Interviewer: The target is the flagellar secretion chaperone FliS, from Bacillota: MLTGTPHQQNAALNQYRNTAVQTAAPEKLLLMLYDGAIRFLQQAIKAIESKKPNEAHQNIVKAQNIIVELTVTLNMDYPISHNLKSLYDFFFQHLVQANIKKDAKMIEDIVELLSDLRKTWEEAARIAKSQSHSGGAAGV

The starting binder is a nanobody: QVQLVESGGGLVRTGGSLRLSCAASGSNVNPPITKWYRQAPGLQREWIATIIADGLSSYASSVEGRFTGSRENEETVYLYLNNLEPEDTAVYYCEVFDLNSKQKYWGQGTQVTVSS

A model of the two together, with the target as the first chain:
């Protein structure tokens, strides 16, 4: 990771790092929150497919609670947080509609977007960990 | 209603650089996640990058360290292709999910050709 734009990588790492410090939520906790939201939504999809709307509702609400937690921990002084807030607001509102309609496809859209976010944060965390452990060893 | 236009492709020598752009247009577009794919002749489309915001991006191992994305604004993302090699020759596509229309969009692609 030495040929990209360092400012862009550093901004994402600083946002991630600052969120964890301010909330005592290390990078591990952030990834666990994403995993929890994804798991609840996957269970909601399964419940809808099994004609269990009360179970679907409960799982959707649990995922929404995690999305609120992600939202309230954002430090809006960082430009990246505006993109994340836009996504989190969409997730919440889209889930309200998915819950009303019991529409599994709408939930699948959110699972895909959350998975994209999770993968990207995981990669950012891997790069930060590699840089601190390697002590500046050259990569190729 | 949303249209994606990839641009910035062209013919470049080995070791050269290009800047691709992905521009979303339409009424009330809001695509906070942009993915880049490429397709070489006779091969399946390959995911190469996901760009969420400046500094929050991920890359396939085949391009990591050489390709870098940046977000200009909500509608436009750049992908910088550095140290290009002949195997990078492909049609490059971007894909977005627009939050307002709640749909995925992709463009028609831009050709990148790397000569030895």
């Amino acid at each position: 990771m030495l040929t990209g734009t360092p400012h862009q990588q550093n901004a994402a790492l600083n946002q991630y790092r600052n969120t964890a410090v301010q909330t005592a939520a290390p990078e591990k906790l952030l990834l666990m929150l994403y995993d929890g939201a994804i798991r609840f939504l996957q269970q909601a999809i399964k419940a809808i497919e099994s004609k269990k709307p009360n179970e679907a509702h409960q799982n959707i609400v649990k995922a929404q609670n995690i999305i609120v937690e992600l939202t309230v921990t954002l430090n809006m002084d960082y430009p990246i947080s505006h993109n994340l807030k836009s996504l989190y607001d969409f997730f919440f509102q889209h889930l309200v509609q998915a819950n009303i309609k019991k529409d599994a496809k709408m939930i699948e859209d959110i699972v895909e977007l959350l998975s994209d976010l999770r993968k990207t944060w995981e990669e950012a965390a891997r790069i930060a960990k590699s840089q601190s452990h390697s002590g500046g060893a050259a990569g190729v | 209603q949303v249209q994606l236009v990839e641009s910035g492709g062209g013919l470049v020598r080995t070791g050269g650089s290009l800047r691709l752009s992905c521009a979303a247009s339409g009424s009330n577009v809001n695509p906070p996640i942009t993915k880049w794919y490429r397709q070489a002749p006779g091969l399946q489309r390959e995911w190469i990058a996901t760009i969420i915001a400046d500094g929050l991006s991920s890359y396939a191992s085949s391009v990591e360290g050489r390709f870098t994305g940046s977000r200009e604004n909500e509608e436009t993302v750049y992908l910088y292709l550095n140290n290009l090699e002949p195997e990078d020759t492909a049609v490059y596509y971007c894909e977005v999910f627009d939050l307002n229309s709640k749909q995925k969009y992709w463009g028609q692609g831009t050709q990148v050709t790397v000569s030895s």

How does it sit?

Designer: Against the target's helices. Structures and binding outcomes here all come from computer models, without measurement. Numbering is sequential along each chain, with no antibody scheme.

The binder's CDR1 meets target Leu87 and Asp116, CDR2 covers Ile80, Thr120 and Trp121, and CDR3 lies against Phe90 and Leu113. Binder Lys35 and Lys104 form salt bridges to target Glu112.

Interviewer: The first trial combines Gly55Ser and Tyr59Ser in CDR2. Gly55 grazes target Gln9, and Tyr59 has no steady contact. How is the favourability of binding affected?

Designer: It is predicted to go down. The serines only brush target Gln15 and Glu123. The pose shifts, and binder Ser58 gains a hydrogen bond to target Thr120, but Glu64 loses its salt bridge to target Arg126. Either substitution could be responsible.

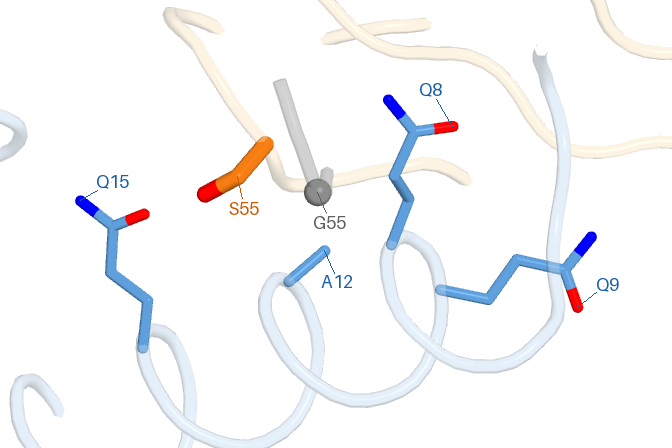
Gly55Ser near target Gln9 and Gln15, with the old side chain gray, the new one orange and target residues blue. The close-ups each come from a single predicted structure, whose polar contacts are dashed; the description keeps to bonds found in a majority of the models.

Interviewer: Next, Gly55Arg with Lys102Glu, where CDR3's Lys102 rests on target Phe90 and His94. Good or bad for binding?

Designer: Neither, the prediction says. Arg55 hardly reaches target Ala12 and Ala124, and Glu102 keeps both of the lysine's contacts. Charge at 102 may matter little, unless the two effects cancel.

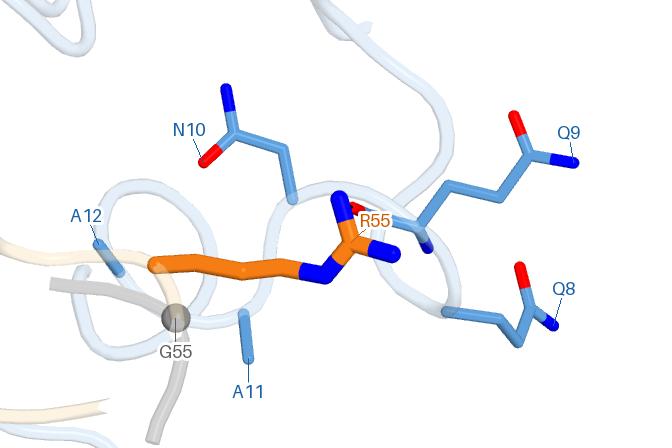
Gly55Arg near target Gln9 and Ala12.

Interviewer: Binder Leu56 sits against target Ile80, Thr120 and Trp121. True or false: Leu56Val would boost affinity.

Designer: False; predicted affinity goes down. Valine keeps Ile80 and Trp121 but loses Thr120, and the pose moves. It is probably too short to span this patch.

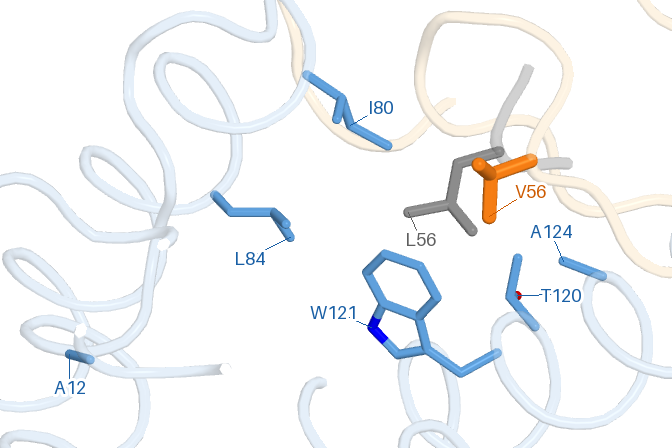
Leu56Val among target Ile80, Thr120 and Trp121.

Interviewer: What's Gly55Asp alone likely to do, replacing that glycine beside target Gln9?

Designer: Likely enhance binding, so it becomes the current lead. Asp55 settles against target Ala12, and binder Ser58 hydrogen-bonds to target Thr120. That bond also appears in the first trial, so the firmer contact at 55 may be what distinguishes this one.

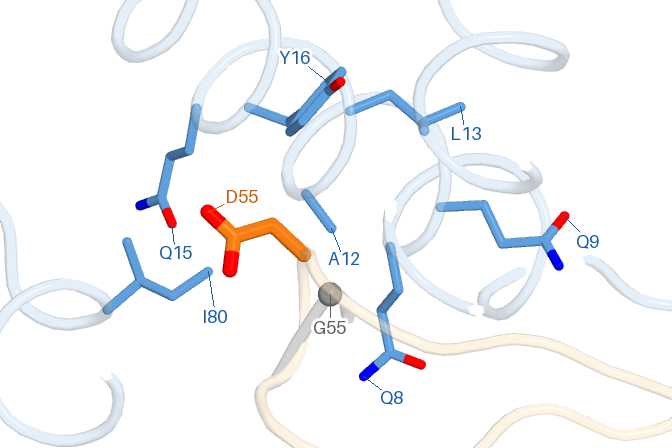
Gly55Asp near target Gln9 and Ala12.

Interviewer: Now add Pro32Ile and Ala53Ser. Pro32 lies on target Leu87, and Ala53 on target Ile80. What happens to the favourability of binding?

Designer: It goes up in the model, and both join the current lead. Ile32 contacts target Asn83, while Ser53 only skims Ile80. The pose shifts, bringing binder Phe97 onto target Leu87 but loosening Ile33, Ile52 and Leu56. These mixed changes don't readily explain the gain, and neither substitution can take sole credit.

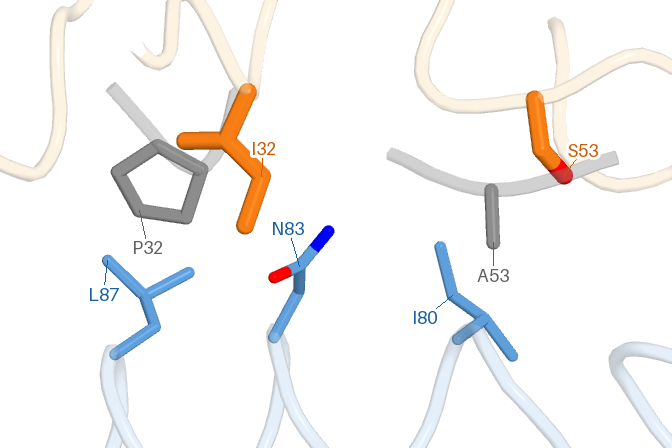
Pro32Ile and Ala53Ser beside target Ile80, Asn83 and Leu87.

Interviewer: Binder Ile52 touches target Thr120, and Leu99 touches target Ser86 and Leu87. Are Ile52Pro and Leu99Asn together good or bad?

Designer: Very bad, by prediction. The model cannot place the binder reliably, so there are no contacts to read. Proline may distort CDR2, and polar asparagine may suit Leu87 poorly.

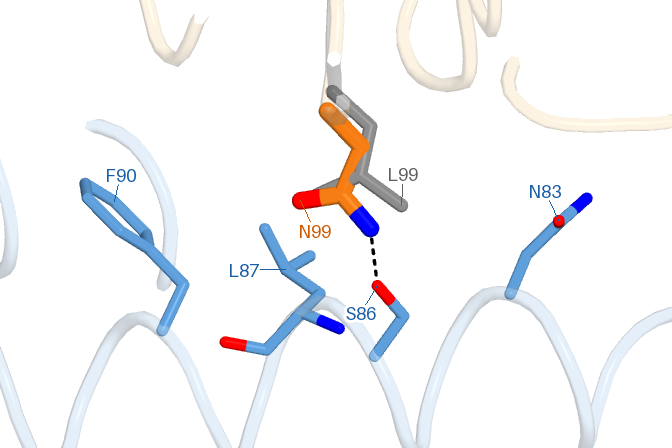
Leu99Asn near target Ser86, Leu87 and Phe90.

Interviewer: In the current lead, binder Lys35 lies against target Asp116 and forms a salt bridge with it. True or false: Lys35Leu would raise affinity.

Designer: False; predicted affinity falls steeply. Leucine makes only glancing contact with Asp116. The likely cost is leaving an acidic group at the interface without its positive partner.

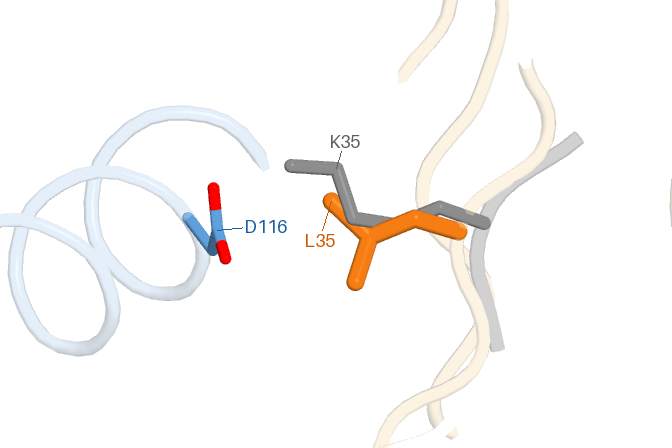
Lys35Leu opposite target Asp116.

Interviewer: Then Lys35His, at that same salt bridge, with Lys102Phe, where the lysine now touches target Phe90. What are they likely to do?

Designer: Likely diminish binding greatly, and no dependable pose emerges. Histidine is shorter than lysine and mostly neutral, so it probably cannot sustain the bridge, though Phe102 may share the blame.

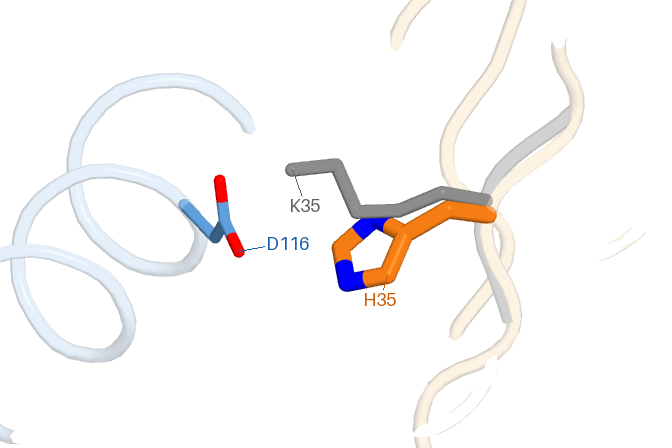
Lys35His opposite target Asp116, with the variant laid onto the earlier design's pose.

Interviewer: Binder Ile33 just brushes target Leu87 and Leu113, while Phe97 covers Leu87, Phe90 and Leu113. How do Ile33Met and Phe97Leu affect the favourability of binding?

Designer: It is computed to drop sharply. Met33 gains packing against target Leu113, Asp116 and Leu117, while Leu97 keeps Phe90 and Leu113 but loses Leu87. This hydrophobic surface may need the broad aromatic ring, although methionine could also fit badly.

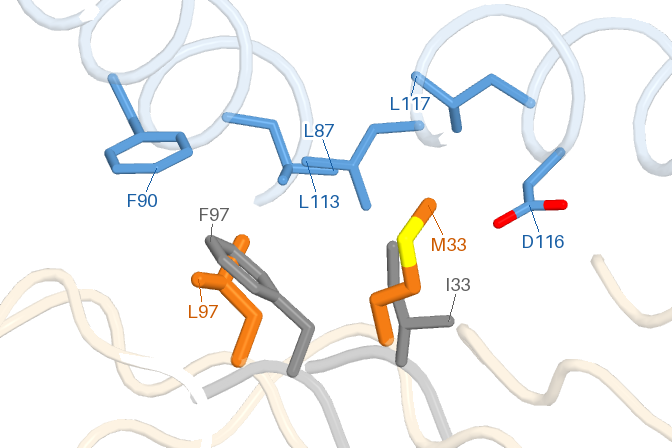
Phe97Leu and Ile33Met against target Leu87, Phe90, Leu113, Asp116 and Leu117.

Interviewer: Binder Pro31 has no lasting target contact, and Leu56 now touches target Ala12, Thr120 and Trp121. Pro31Ile with Leu56Phe: good or bad?

Designer: Good, as modelled, and both enter the current lead. Phe56 spans target Ile80, Thr120 and Trp121. Ile31 makes no steady contact, but nearby Ile33 now packs against target Leu87, Asp116 and Leu117, while Phe97 and Leu99 each lose a contact. The ring may fill its patch better, or removing proline may help CDR1 settle.

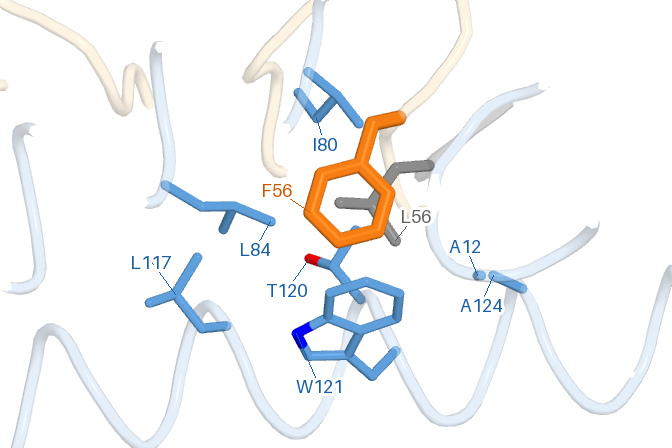
Leu56Phe among target Ile80, Thr120 and Trp121.

Interviewer: Binder Leu99 sits on target Leu87 and Phe90. True or false: Leu99Trp would boost affinity.

Designer: False; expected affinity falls a long way, and the binder's placement becomes uncertain. Tryptophan is hydrophobic too, so its bulk is the likelier problem.

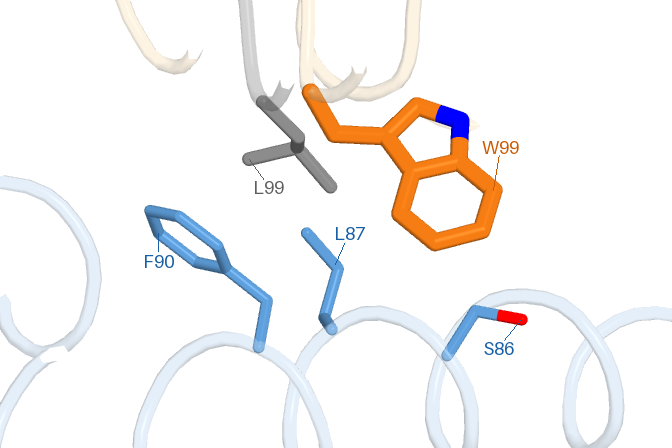
Leu99Trp near target Ser86, Leu87 and Phe90.

Interviewer: Binder Lys35 now bridges to target Glu112 and Asp116, and Thr50 lightly touches Asp116 and Thr120. What's Lys35Leu with Thr50Ser likely to do?

Designer: Likely weaken binding severely. Ser50 keeps the same faint contacts. Leu35 packs against Asp116, but both salt bridges are gone. Given the result for Lys35Leu alone, packing apparently cannot replace the charge.

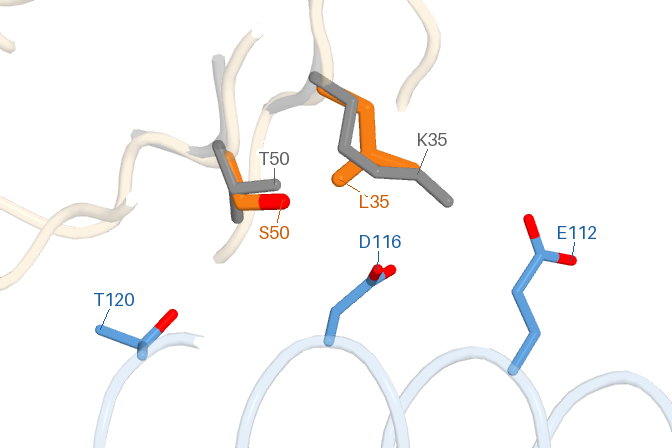
Lys35Leu and Thr50Ser facing target Glu112, Asp116 and Thr120.

Interviewer: Binder Phe56 covers target Ile80, Thr120 and Trp121, while Ser58 hydrogen-bonds to Thr120 and touches Glu123. How does binding respond to Phe56Ile with Ser58Leu?

Designer: It is predicted to become far less favourable. Ile56 contacts target Ala12, Ile80 and Trp121 but, like valine, misses Thr120. Leu58 meets target Lys119 and Glu123 and has no hydroxyl for the hydrogen bond. Both positions let go of Thr120, which plausibly hurts even though binder Thr50 moves onto it.

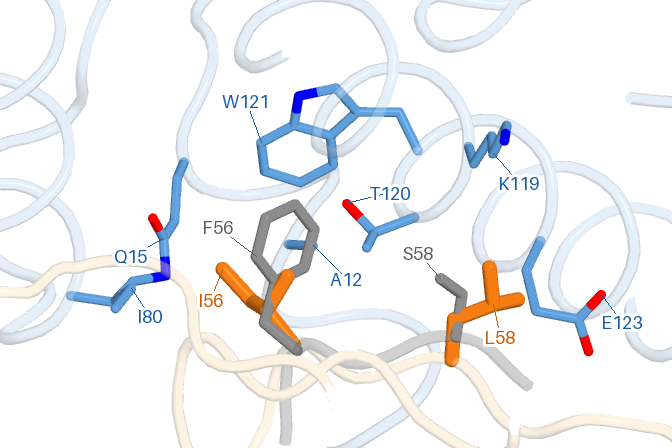
Phe56Ile and Ser58Leu near target Ile80, Lys119, Thr120, Trp121 and Glu123.

Interviewer: And Phe56Trp alone, on that same patch of Ile80, Thr120 and Trp121? Good or bad?

Designer: Bad, according to the model. Tryptophan keeps Thr120 and Trp121, reaches target Tyr34, Leu84 and Leu117, and hydrogen-bonds to Leu117's backbone. Yet it leaves Ile80, and binder Ser58 loses its bond to Thr120. The larger ring may gain contacts at the expense of the surrounding fit.

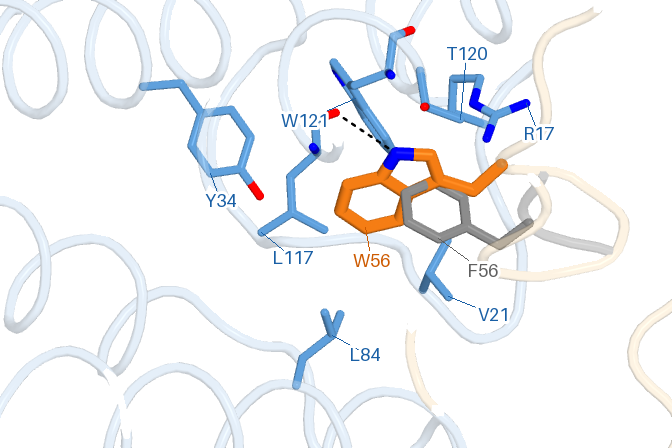
Phe56Trp among target Tyr34, Leu84, Leu117, Thr120 and Trp121.

Interviewer: Binder Ser57 only grazes target Thr120 and Glu123. True or false: Ser57Ala would boost affinity.

Designer: False; predicted affinity stays about level, so the current lead stands. Alanine makes the same marginal contacts, suggesting the hydroxyl contributes little.

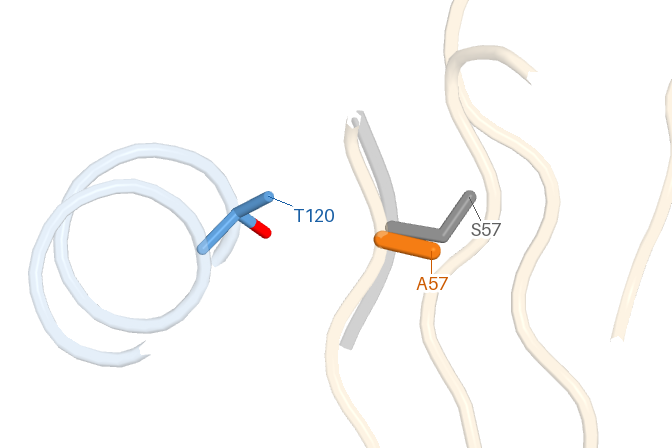
Ser57Ala near target Thr120.

Interviewer: Which design comes out best?

Designer: The one carrying Pro31Ile, Pro32Ile, Ala53Ser, Gly55Asp and Leu56Phe. It is predicted to bind far better than the start, with a confidently modelled interface.

Its sequence is: QVQLVESGGGLVRTGGSLRLSCAASGSNVNIIITKWYRQAPGLQREWIATIISDDFSSYASSVEGRFTGSRENEETVYLYLNNLEPEDTAVYYCEVFDLNSKQKYWGQGTQVTVSS

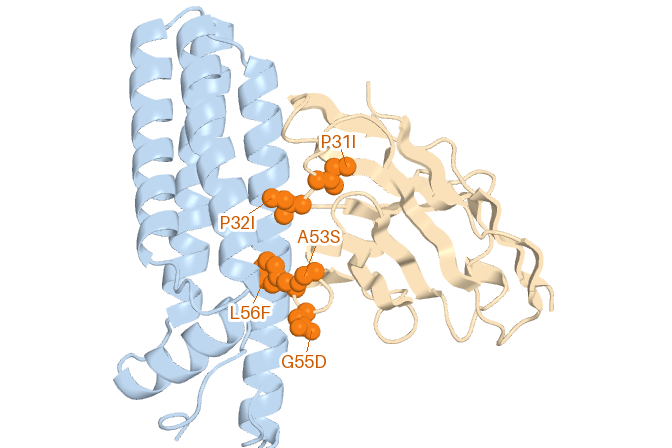
The whole final complex, target pale blue and binder pale orange, with side chains that differ from the start as orange spheres.

Interviewer: So what does this target want from a binder?

Designer: The predictions favour lysine at binder position 35, paired with target Glu112 and Asp116. Over target Leu87, Phe90 and Leu113, they favour hydrophobic side chains, with the best design using Ile32, Ile33, Phe97 and Leu99. In CDR2, they favour Asp55, Phe56 across target Ile80, Thr120 and Trp121, and a small hydrogen-bonding Ser58, though several of these choices are only tested in pairs. Position 57 seems more tolerant.

They argue against removing the charge at 35, putting beta-branched residues at 56, or using tryptophan at 56 or 99, where fit appears to matter more than size.